Researcher: A phenylalanine near the end of the chain marks this site on a NUDIX domain-containing protein from a Candidatus Aenigmatarchaeota archaeon.

The target sequence is: MQKIFVAFHSIIEKDGKILVLKRSSKDPFSADCWDLPGGVMNFGEEVVAALKREVKEECGLEIETLSPMDVSTRIDNEEQYVAVTFICEYKSGTVKLSKDHSEFKWVDAKKVPDLEDLNWVLEKAIYPYIEFTSI

The starting minibinder, our first reference, is: DLKKKIAKYLSRSMQDRILAFINFGEGNEELEKIAQELGEQYLKEFFKKMPKALLDLFGIDLDKIDEIPEEKFEEFFKALQ

This is the structural model for those sequences.
């Protein structure tokens, strides 16, 4: 049975760096991979609300959305994941991880490709992000 | 001829990303609405970065970026396809 999931992810900008999170070693699919804050949209949820909810749940931050920036699709076992990535601005808070992530870094975006093991969303989004911000 | 002018200012990669935004909801009514909203938001931010020559070609006025008629987005999308 075919299913489509829409997920929203945030490239959160603060002081010239972006936030990346390391997925828990207990994650069934992408354990210990670097990722962006984000997740699947709930039924009936608006886009901006979903983005803010996921960021708050996963890393405890308040953000402002600036622009959608990338969309990528992956199909596994008759499930289609559509990942939309937004550029967001840090507003307030100190990073406080949920149990879903073990580490975080504020990193220069151009150095993200140098990180070991990127989750597919981050891997797909980082190059368009670098291009978009270099115009 | 219009496609050639667009290609002068937009890489293949940029064109493909624009097309991805307008197409990801095709065939699903709820996703089509989301894709339309996000595609318009993306294009507005993208237009802010484009050279004046390209904007003039489509009659896009950045001073009225929030008032751009849906017709202008459709013209741009058509030129990419």
């Amino acid at each position: 049975m075919q299913k489509i999931f829409v997920a929203f992810h945030s490239i959160i900008e603060k002081d010239g760096k972006i936030l990346v999170l390391k997925r828990s070693s207990k994650d069934p699919f992408s354990a210990d991979c670097w990722d962006l804050p984000g997740g699947v949209m709930n039924f009936g949820e608006e886009v901006v609300a979903a983005l803010k909810r996921e960021v708050k749940e996963e890393c405890g931050l308040e953000i402002e959305t600036l622009s959608p920036m990338d969309v990528s699709t992956r199909i596994d076992n008759e499930e289609q994941y559509v990942a939309v990535t937004f550029i967001c601005e840090y507003k307030s808070g100190t990073v406080k991880l949920s149990k879903d992530h073990s580490e975080f870094k504020w990193v220069d975006a151009k150095k993200v490709p140098d990180l070991e093991d990127l989750n597919w969303v981050l891997e797909k989004a980082i190059y368009p992000y670098i291009e978009f911000t270099s115009i | 001829d219009l496609k050639k002018k667009i290609a002068k200012y937009l890489s293949r990669s940029m064109q493909d990303r624009i097309l991805a935004f307008i197409n990801f909801g095709e065939g699903n009514e709820e996703l089509e609405k989301i894709a339309q909203e996000l595609g318009e938001q993306y294009l507005k931010e993208f237009f802010k970065k484009m050279p004046k020559a390209l904007l003039d070609l489509f009659g896009i006025d950045l001073d009225k970026i929030d008032e751009i008629p849906e017709e202008k987005f459709e013209e741009f999308f058509k030129a990419l396809q």

How do they meet?

Modeller: That residue, the target's Phe132, lies in a helix that forms the site together with largely hydrophobic strands. The binder lays its second and third helices across this surface. All structures and outcomes here are computed, with binding judged from predicted complexes and never measured.

Researcher: The first trial is p.Glu74Lys, in the binder's fifth helix. Glu74 has no lasting contact with the target. Does reversing its charge matter?

Modeller: Predicted binding is essentially unchanged, so the reference stays. Lys74 makes no regular contact either, and its charge is probably too remote to count.

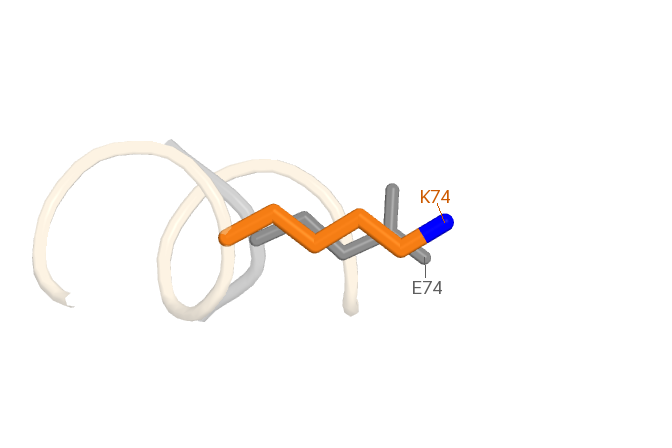
The site of p.Glu74Lys, with the old side chain gray and the new one orange; target residues, blue in these close-ups, are too distant to appear. In every panel, a dashed line is a polar contact in that particular model; the discussion ignores those that don't recur across predictions.

Researcher: What about p.Tyr42Val? In the third helix, Tyr42 rests against the target's Pro68, Met69 and Phe132.

Modeller: That is a predicted loss. Val42 reaches only Pro68. The binder's Met14 picks up Phe132 and its Leu38 picks up Pro68, but these apparently cannot replace a ring that spans strand and helix.

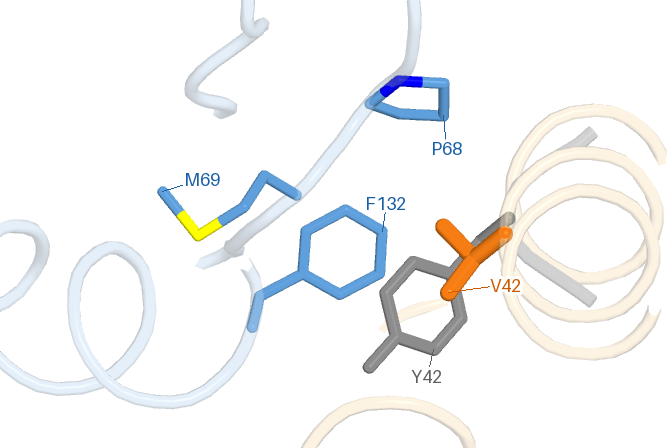
Substitution p.Tyr42Val beside target Pro68, Met69 and Phe132.

Researcher: In the second helix, Phe24 lies against the target's Val71 and Val82. How does p.Phe24Arg fare?

Modeller: It brings a large predicted loss, and the binder can no longer be placed reliably. Valines offer a charged group no partner, so burying arginine there is probably costly.

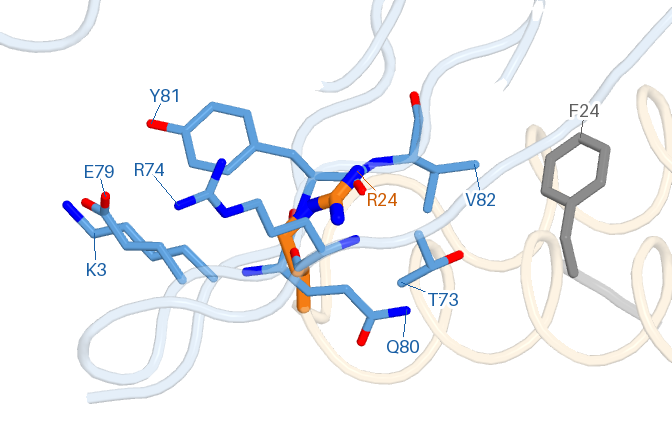
Substitution p.Phe24Arg, overlaid on the earlier pose, near target Thr73, Gln80 and Val82.

Researcher: And p.Phe24Leu, facing those same valines?

Modeller: Again the predicted loss is large, with no trustworthy binding arrangement. Since leucine is also hydrophobic, the two trials suggest that this spot needs the size or flat shape of the ring as well.

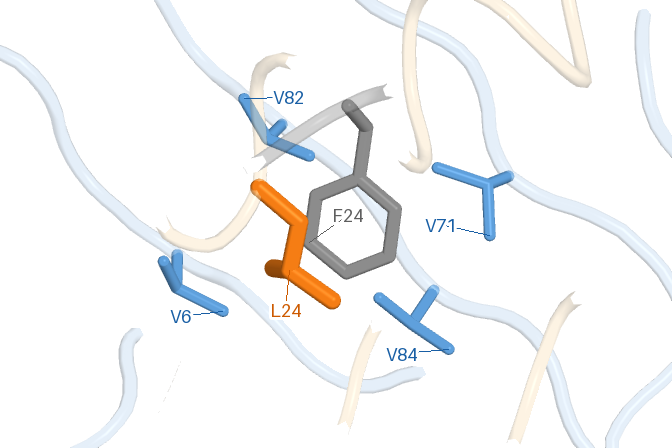
Substitution p.Phe24Leu among target Val6, Val71, Val82 and Val84.

Researcher: Arg17, also in the second helix, leans on the target's Pro128 and forms a salt bridge with Glu131. What does p.Arg17Tyr do?

Modeller: The result is a large predicted loss, leaving the complex uncertain. Tyrosine could in principle stack on proline, but it lacks the positive charge that seems to suit this acidic patch.

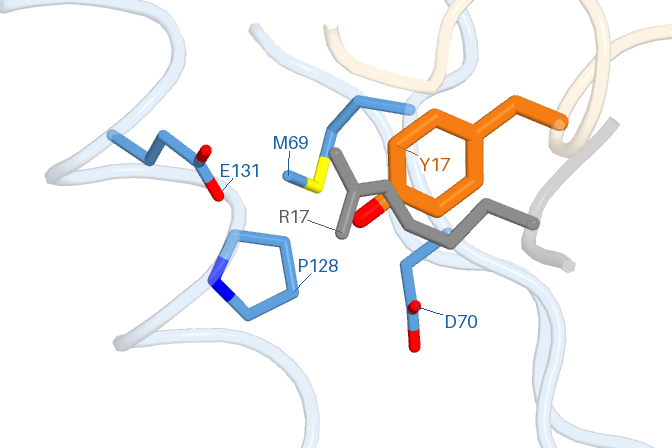
Substitution p.Arg17Tyr with target Asp70, Pro128 and Glu131.

Researcher: Next is p.Phe21Tyr/p.Lys49Val. Phe21, in the second helix, covers the target strand from Pro68 to Val71, while Lys49, in the third, lies along Phe132 and Ile135.

Modeller: Together they give a large predicted loss and no dependable placement. The added hydroxyl may crowd the strand, or valine may be too short to replace lysine's carbon chain. The trial cannot separate these possibilities.

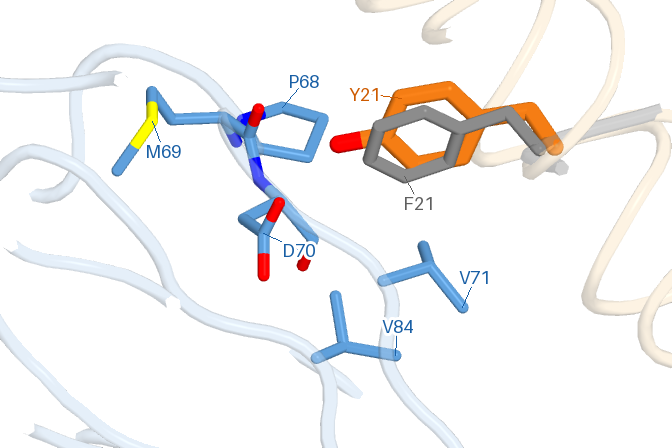
The p.Phe21Tyr substitution over target Pro68, Met69, Asp70 and Val71.

Researcher: Glu45, in the third helix, touches the target's Ser67. What comes of p.Glu45Phe?

Modeller: Neither a predicted gain nor a loss, and it is not kept. Phe45 meets the target's Leu66, Ser67 and Phe132, and the binder's Met14 also reaches Phe132. However, Met14 and Lys49 leave Ile135, and Arg17 loses its salt bridge to Glu131. The changes plausibly cancel.

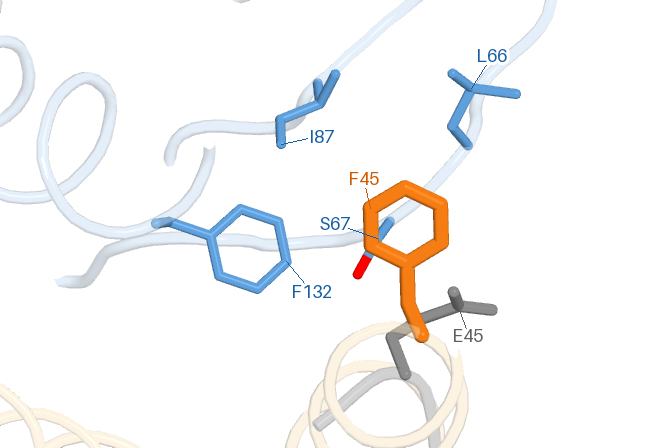
Substitution p.Glu45Phe beside target Leu66, Ser67 and Phe132.

Researcher: How about p.Arg17Glu, replacing the arginine that meets the target's Pro128 and Glu131?

Modeller: A large predicted loss follows, with the binder's position unresolved. Glutamate would face the target's Glu131 and nearby Asp70, so repulsion is likely. Given the tyrosine result, simply losing arginine may be enough.

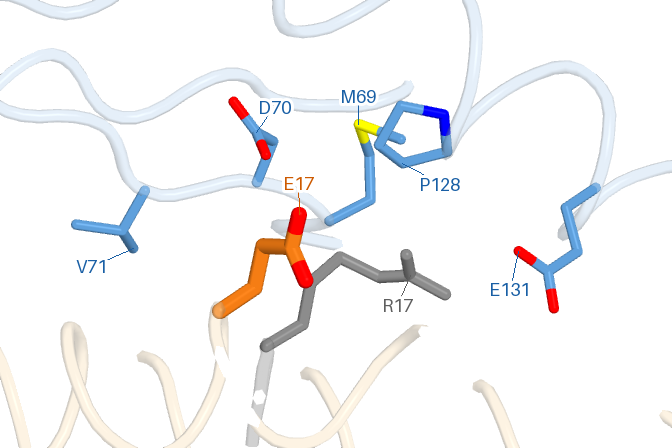
Substitution p.Arg17Glu near target Asp70, Pro128 and Glu131.

Researcher: Then p.Glu45Lys/p.Lys49Ile, where the old residues contact the target's Ser67 and its Phe132 and Ile135, respectively?

Modeller: This pair is a large predicted loss, with no convincing complex. Once more a beta-branched residue replaces Lys49, which could shorten its reach and strain the helix. The charge reversal at position 45 could equally be responsible.

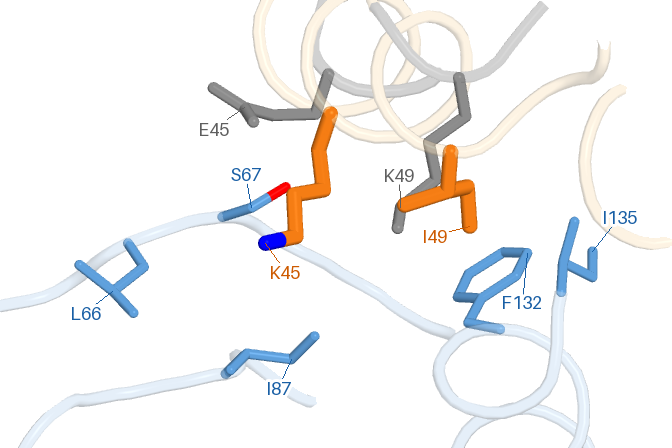
Substitutions p.Glu45Lys/p.Lys49Ile with target Ser67, Phe132 and Ile135.

Researcher: Now p.Arg17Glu/p.Lys49Tyr, changing the binder's partner for Pro128 and Glu131 and its partner for Phe132 and Ile135?

Modeller: The predicted loss is large, and the docking is unreliable. Because p.Arg17Glu does that alone, we learn only that Tyr49 does not rescue it.

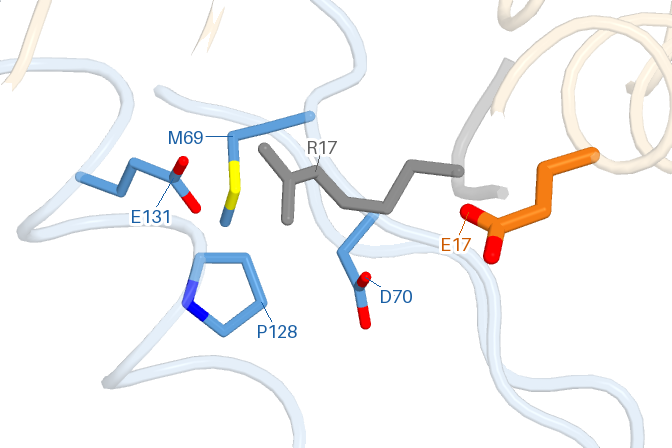
The p.Arg17Glu substitution, overlaid on the earlier pose, near target Asp70, Pro128 and Glu131.

Researcher: Take p.Phe21Tyr/p.Tyr42Glu. Both original rings touch the target's Pro68 and Met69, with Phe21 extending to Asp70 and Val71, and Tyr42 to Phe132.

Modeller: That makes a large predicted loss, without a settled binding mode. Glutamate would put a charge against nonpolar side chains, which may explain it. Tyr21 appears in two losing pairs but is not isolated by either.

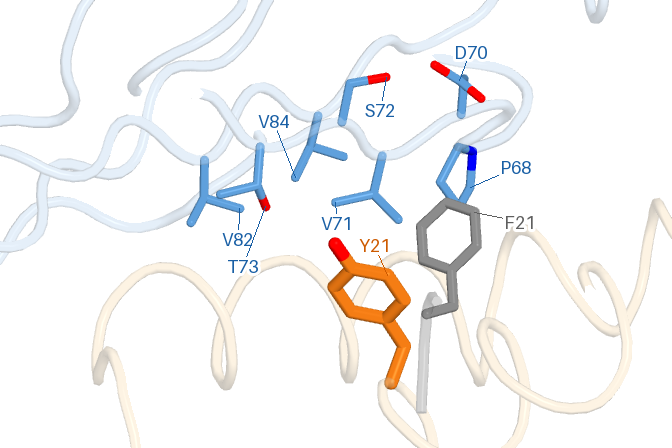
The p.Phe21Tyr substitution, overlaid on the earlier pose, near target Pro68, Asp70 and Val71.

Researcher: What of p.Leu10Met/p.Ala35Ser? Leu10 is in a loop and Ala35 in the third helix, and neither consistently touches the target.

Modeller: They yield a predicted gain, and both enter the reference. Met10 and Ser35 make no consistent contact either, so the interface offers no explanation, and neither can be credited alone.

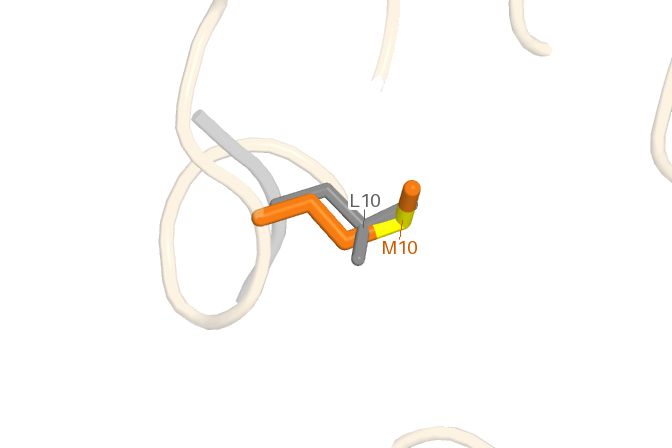
The site of p.Leu10Met, with no target residue near enough to draw.

Researcher: On that reference comes p.Ala20Ser/p.Leu31Ala. Ala20, in the second helix, grazes the target's Val71, and Leu31, in the third, sits against Val6.

Modeller: Here there is a predicted loss. Ser20 still grazes Val71, but Ala31 only brushes Val6, and the binder's Met14 loses contact with Glu131. Thinner hydrophobic cover over Val6 is a reasonable suspect, though the serine may contribute.

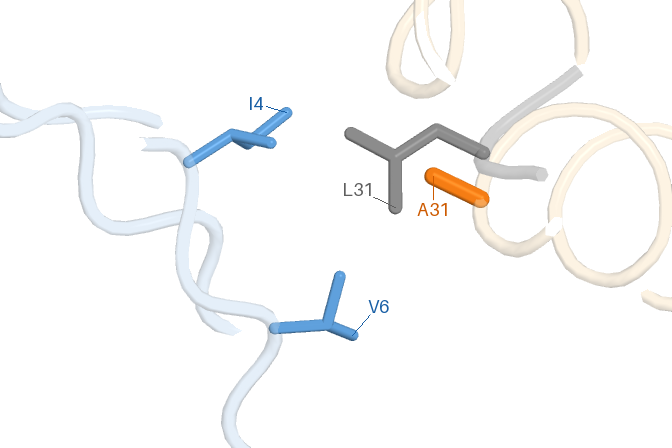
The p.Leu31Ala substitution beside target Ile4 and Val6.

Researcher: And p.Ile18Val/p.Ile34Leu? Ile18, in the second helix, has no regular target contact, while Ile34, in the third, just skims the target's Met41.

Modeller: A predicted gain, and both are carried forward. Val18 still has no regular contact, Leu34 lightly touches the target's Phe8 and Val47, and the binder's Phe24 gives up a contact with Val84. Leucine may fit this edge or its own helix better, but such faint contacts explain little, and the credit cannot be divided.

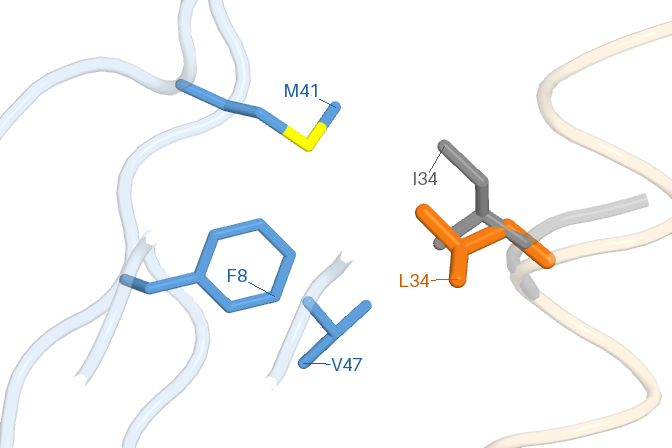
The p.Ile34Leu substitution near target Phe8, Met41 and Val47.

Researcher: Glu45 still touches the target's Ser67 in this reference. What happens with p.Glu45Ala?

Modeller: It produces a predicted gain and joins the reference. Ala45 now sits against the target's Phe132. A small, helix-friendly residue may let the surfaces close without burying a charge. Phenylalanine also reaches Phe132 in the earlier trial, but its bulk seems to displace other contacts.

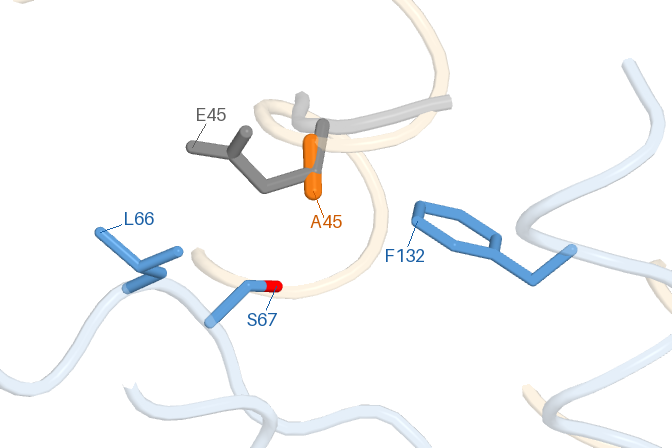
Substitution p.Glu45Ala with target Leu66, Ser67 and Phe132.

Researcher: How does p.Phe21Arg do, replacing the ring over the target's Pro68, Met69, Asp70 and Val71?

Modeller: It causes a large predicted loss, and no credible complex emerges. Although Asp70 might seem a partner for arginine, this stretch probably needs a flat, nonpolar cover.

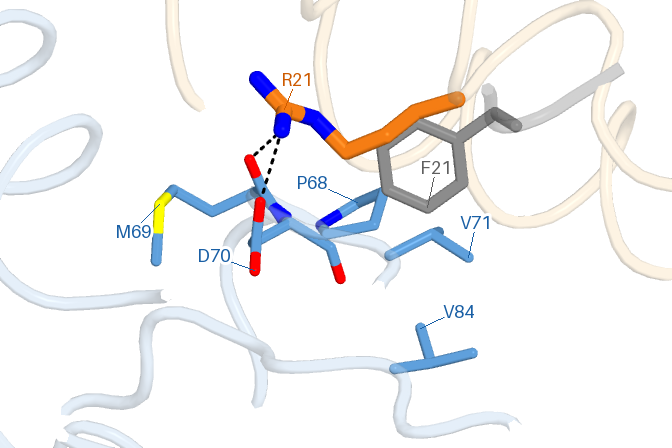
Substitution p.Phe21Arg over target Pro68, Met69, Asp70 and Val71.

Researcher: Leu54, in the fourth helix, makes no sustained contact with the target. What about p.Leu54Ala?

Modeller: That gives a predicted gain and is adopted. Ala54 makes no sustained contact either, so the contacts leave this unexplained. An effect on the binder's own fold is only a guess.

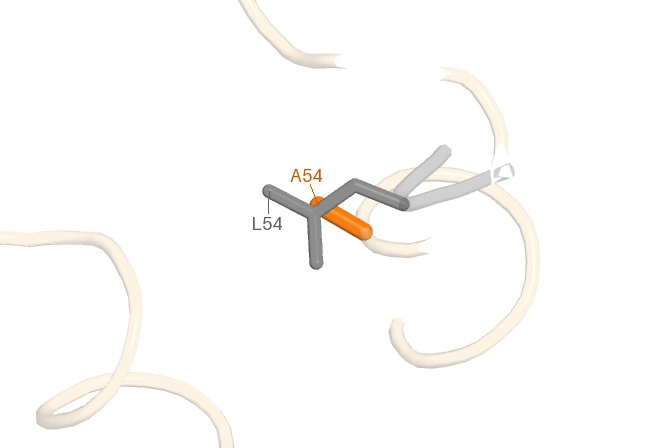
The site of p.Leu54Ala, with no target residue within drawing range.

Researcher: Leu38, in the third helix, now nestles against the target's Pro68, Val84 and Phe86. And with p.Leu38Met?

Modeller: Predicted binding holds about level, so Leu38 stays. Met38 keeps Pro68 and Phe86 but misses Val84, which the binder's Phe24 takes up, while Tyr42 leaves Pro68. The patch appears to accept either of these similarly sized hydrophobic residues.

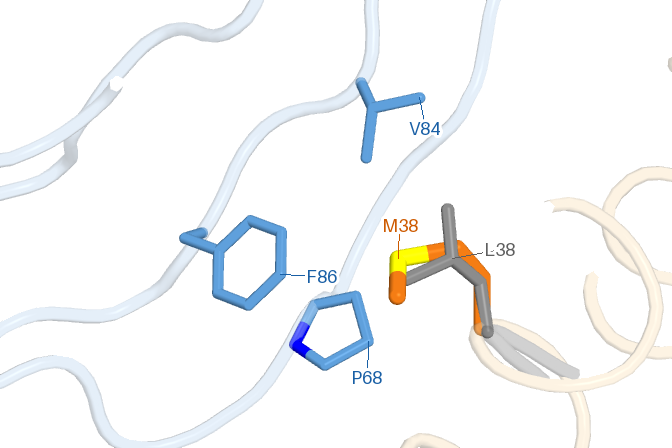
Substitution p.Leu38Met against target Pro68, Val84 and Phe86.

Researcher: Consider p.Arg17Pro/p.Leu38Lys. In this reference, Arg17 touches the target's Pro128 and forms its salt bridge with Asp70, while Leu38 meets Pro68, Val84 and Phe86.

Modeller: The outcome is a large predicted loss, with the binder's placement in doubt. Proline removes the charge and may distort the helix, while lysine brings a charge to a hydrophobic patch. Either could suffice.

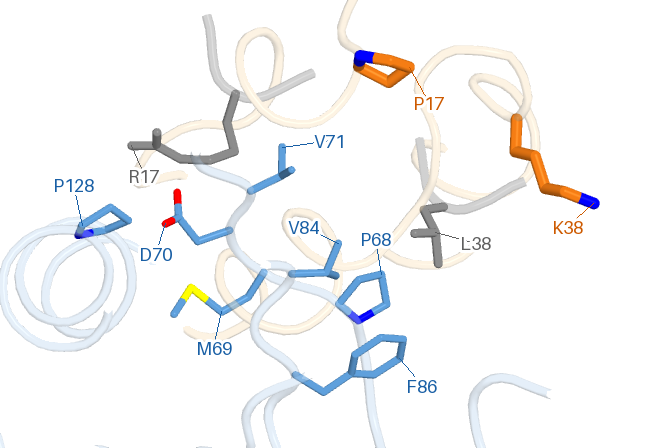
Substitutions p.Arg17Pro/p.Leu38Lys, overlaid on the earlier pose, with target Pro68, Asp70, Val84, Phe86 and Pro128.

Researcher: Which design comes out best overall?

Modeller: The one carrying p.Leu10Met/p.Ile18Val/p.Ile34Leu/p.Ala35Ser/p.Glu45Ala/p.Leu54Ala. It shows a large predicted gain over the start, with a confidently modelled interface.

Its sequence is: DLKKKIAKYMSRSMQDRVLAFINFGEGNEELEKLSQELGEQYLKAFFKKMPKAALDLFGIDLDKIDEIPEEKFEEFFKALQ

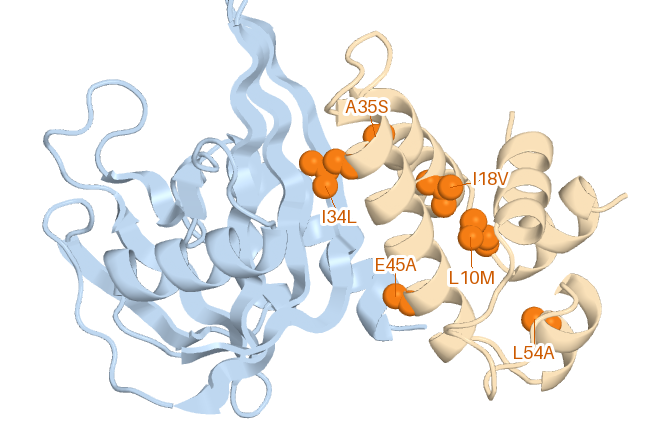
The whole final complex, with the target pale blue, the binder pale orange and side chains that differ from the start as orange spheres.

Researcher: So what does this target want from a binder?

Modeller: The predictions favor aromatic rings over the target's strands: Phe21 along Pro68 to Val71, Phe24 on Val71 and Val82, and Tyr42 linking Pro68 and Met69 to Phe132. Beside them, they favor leucine or methionine at binder position 38 and, less certainly, leucine at 31.

At the acidic patch they favor Arg17, which pairs with the target's Glu131 at the start and Asp70 in the best design, where the binder's Ser11 and Ser13 hydrogen-bond to Glu131. Around the target's Phe132 they favor a small Ala45, alongside Met14 and Lys49, although Lys49 is only ever changed in pairs.

They disfavor shrinking the rings, putting charges against the hydrophobic strands and replacing Arg17. Several predicted gains involve residues with little or no target contact, so such positions are worth exploring while the central contacts stay intact.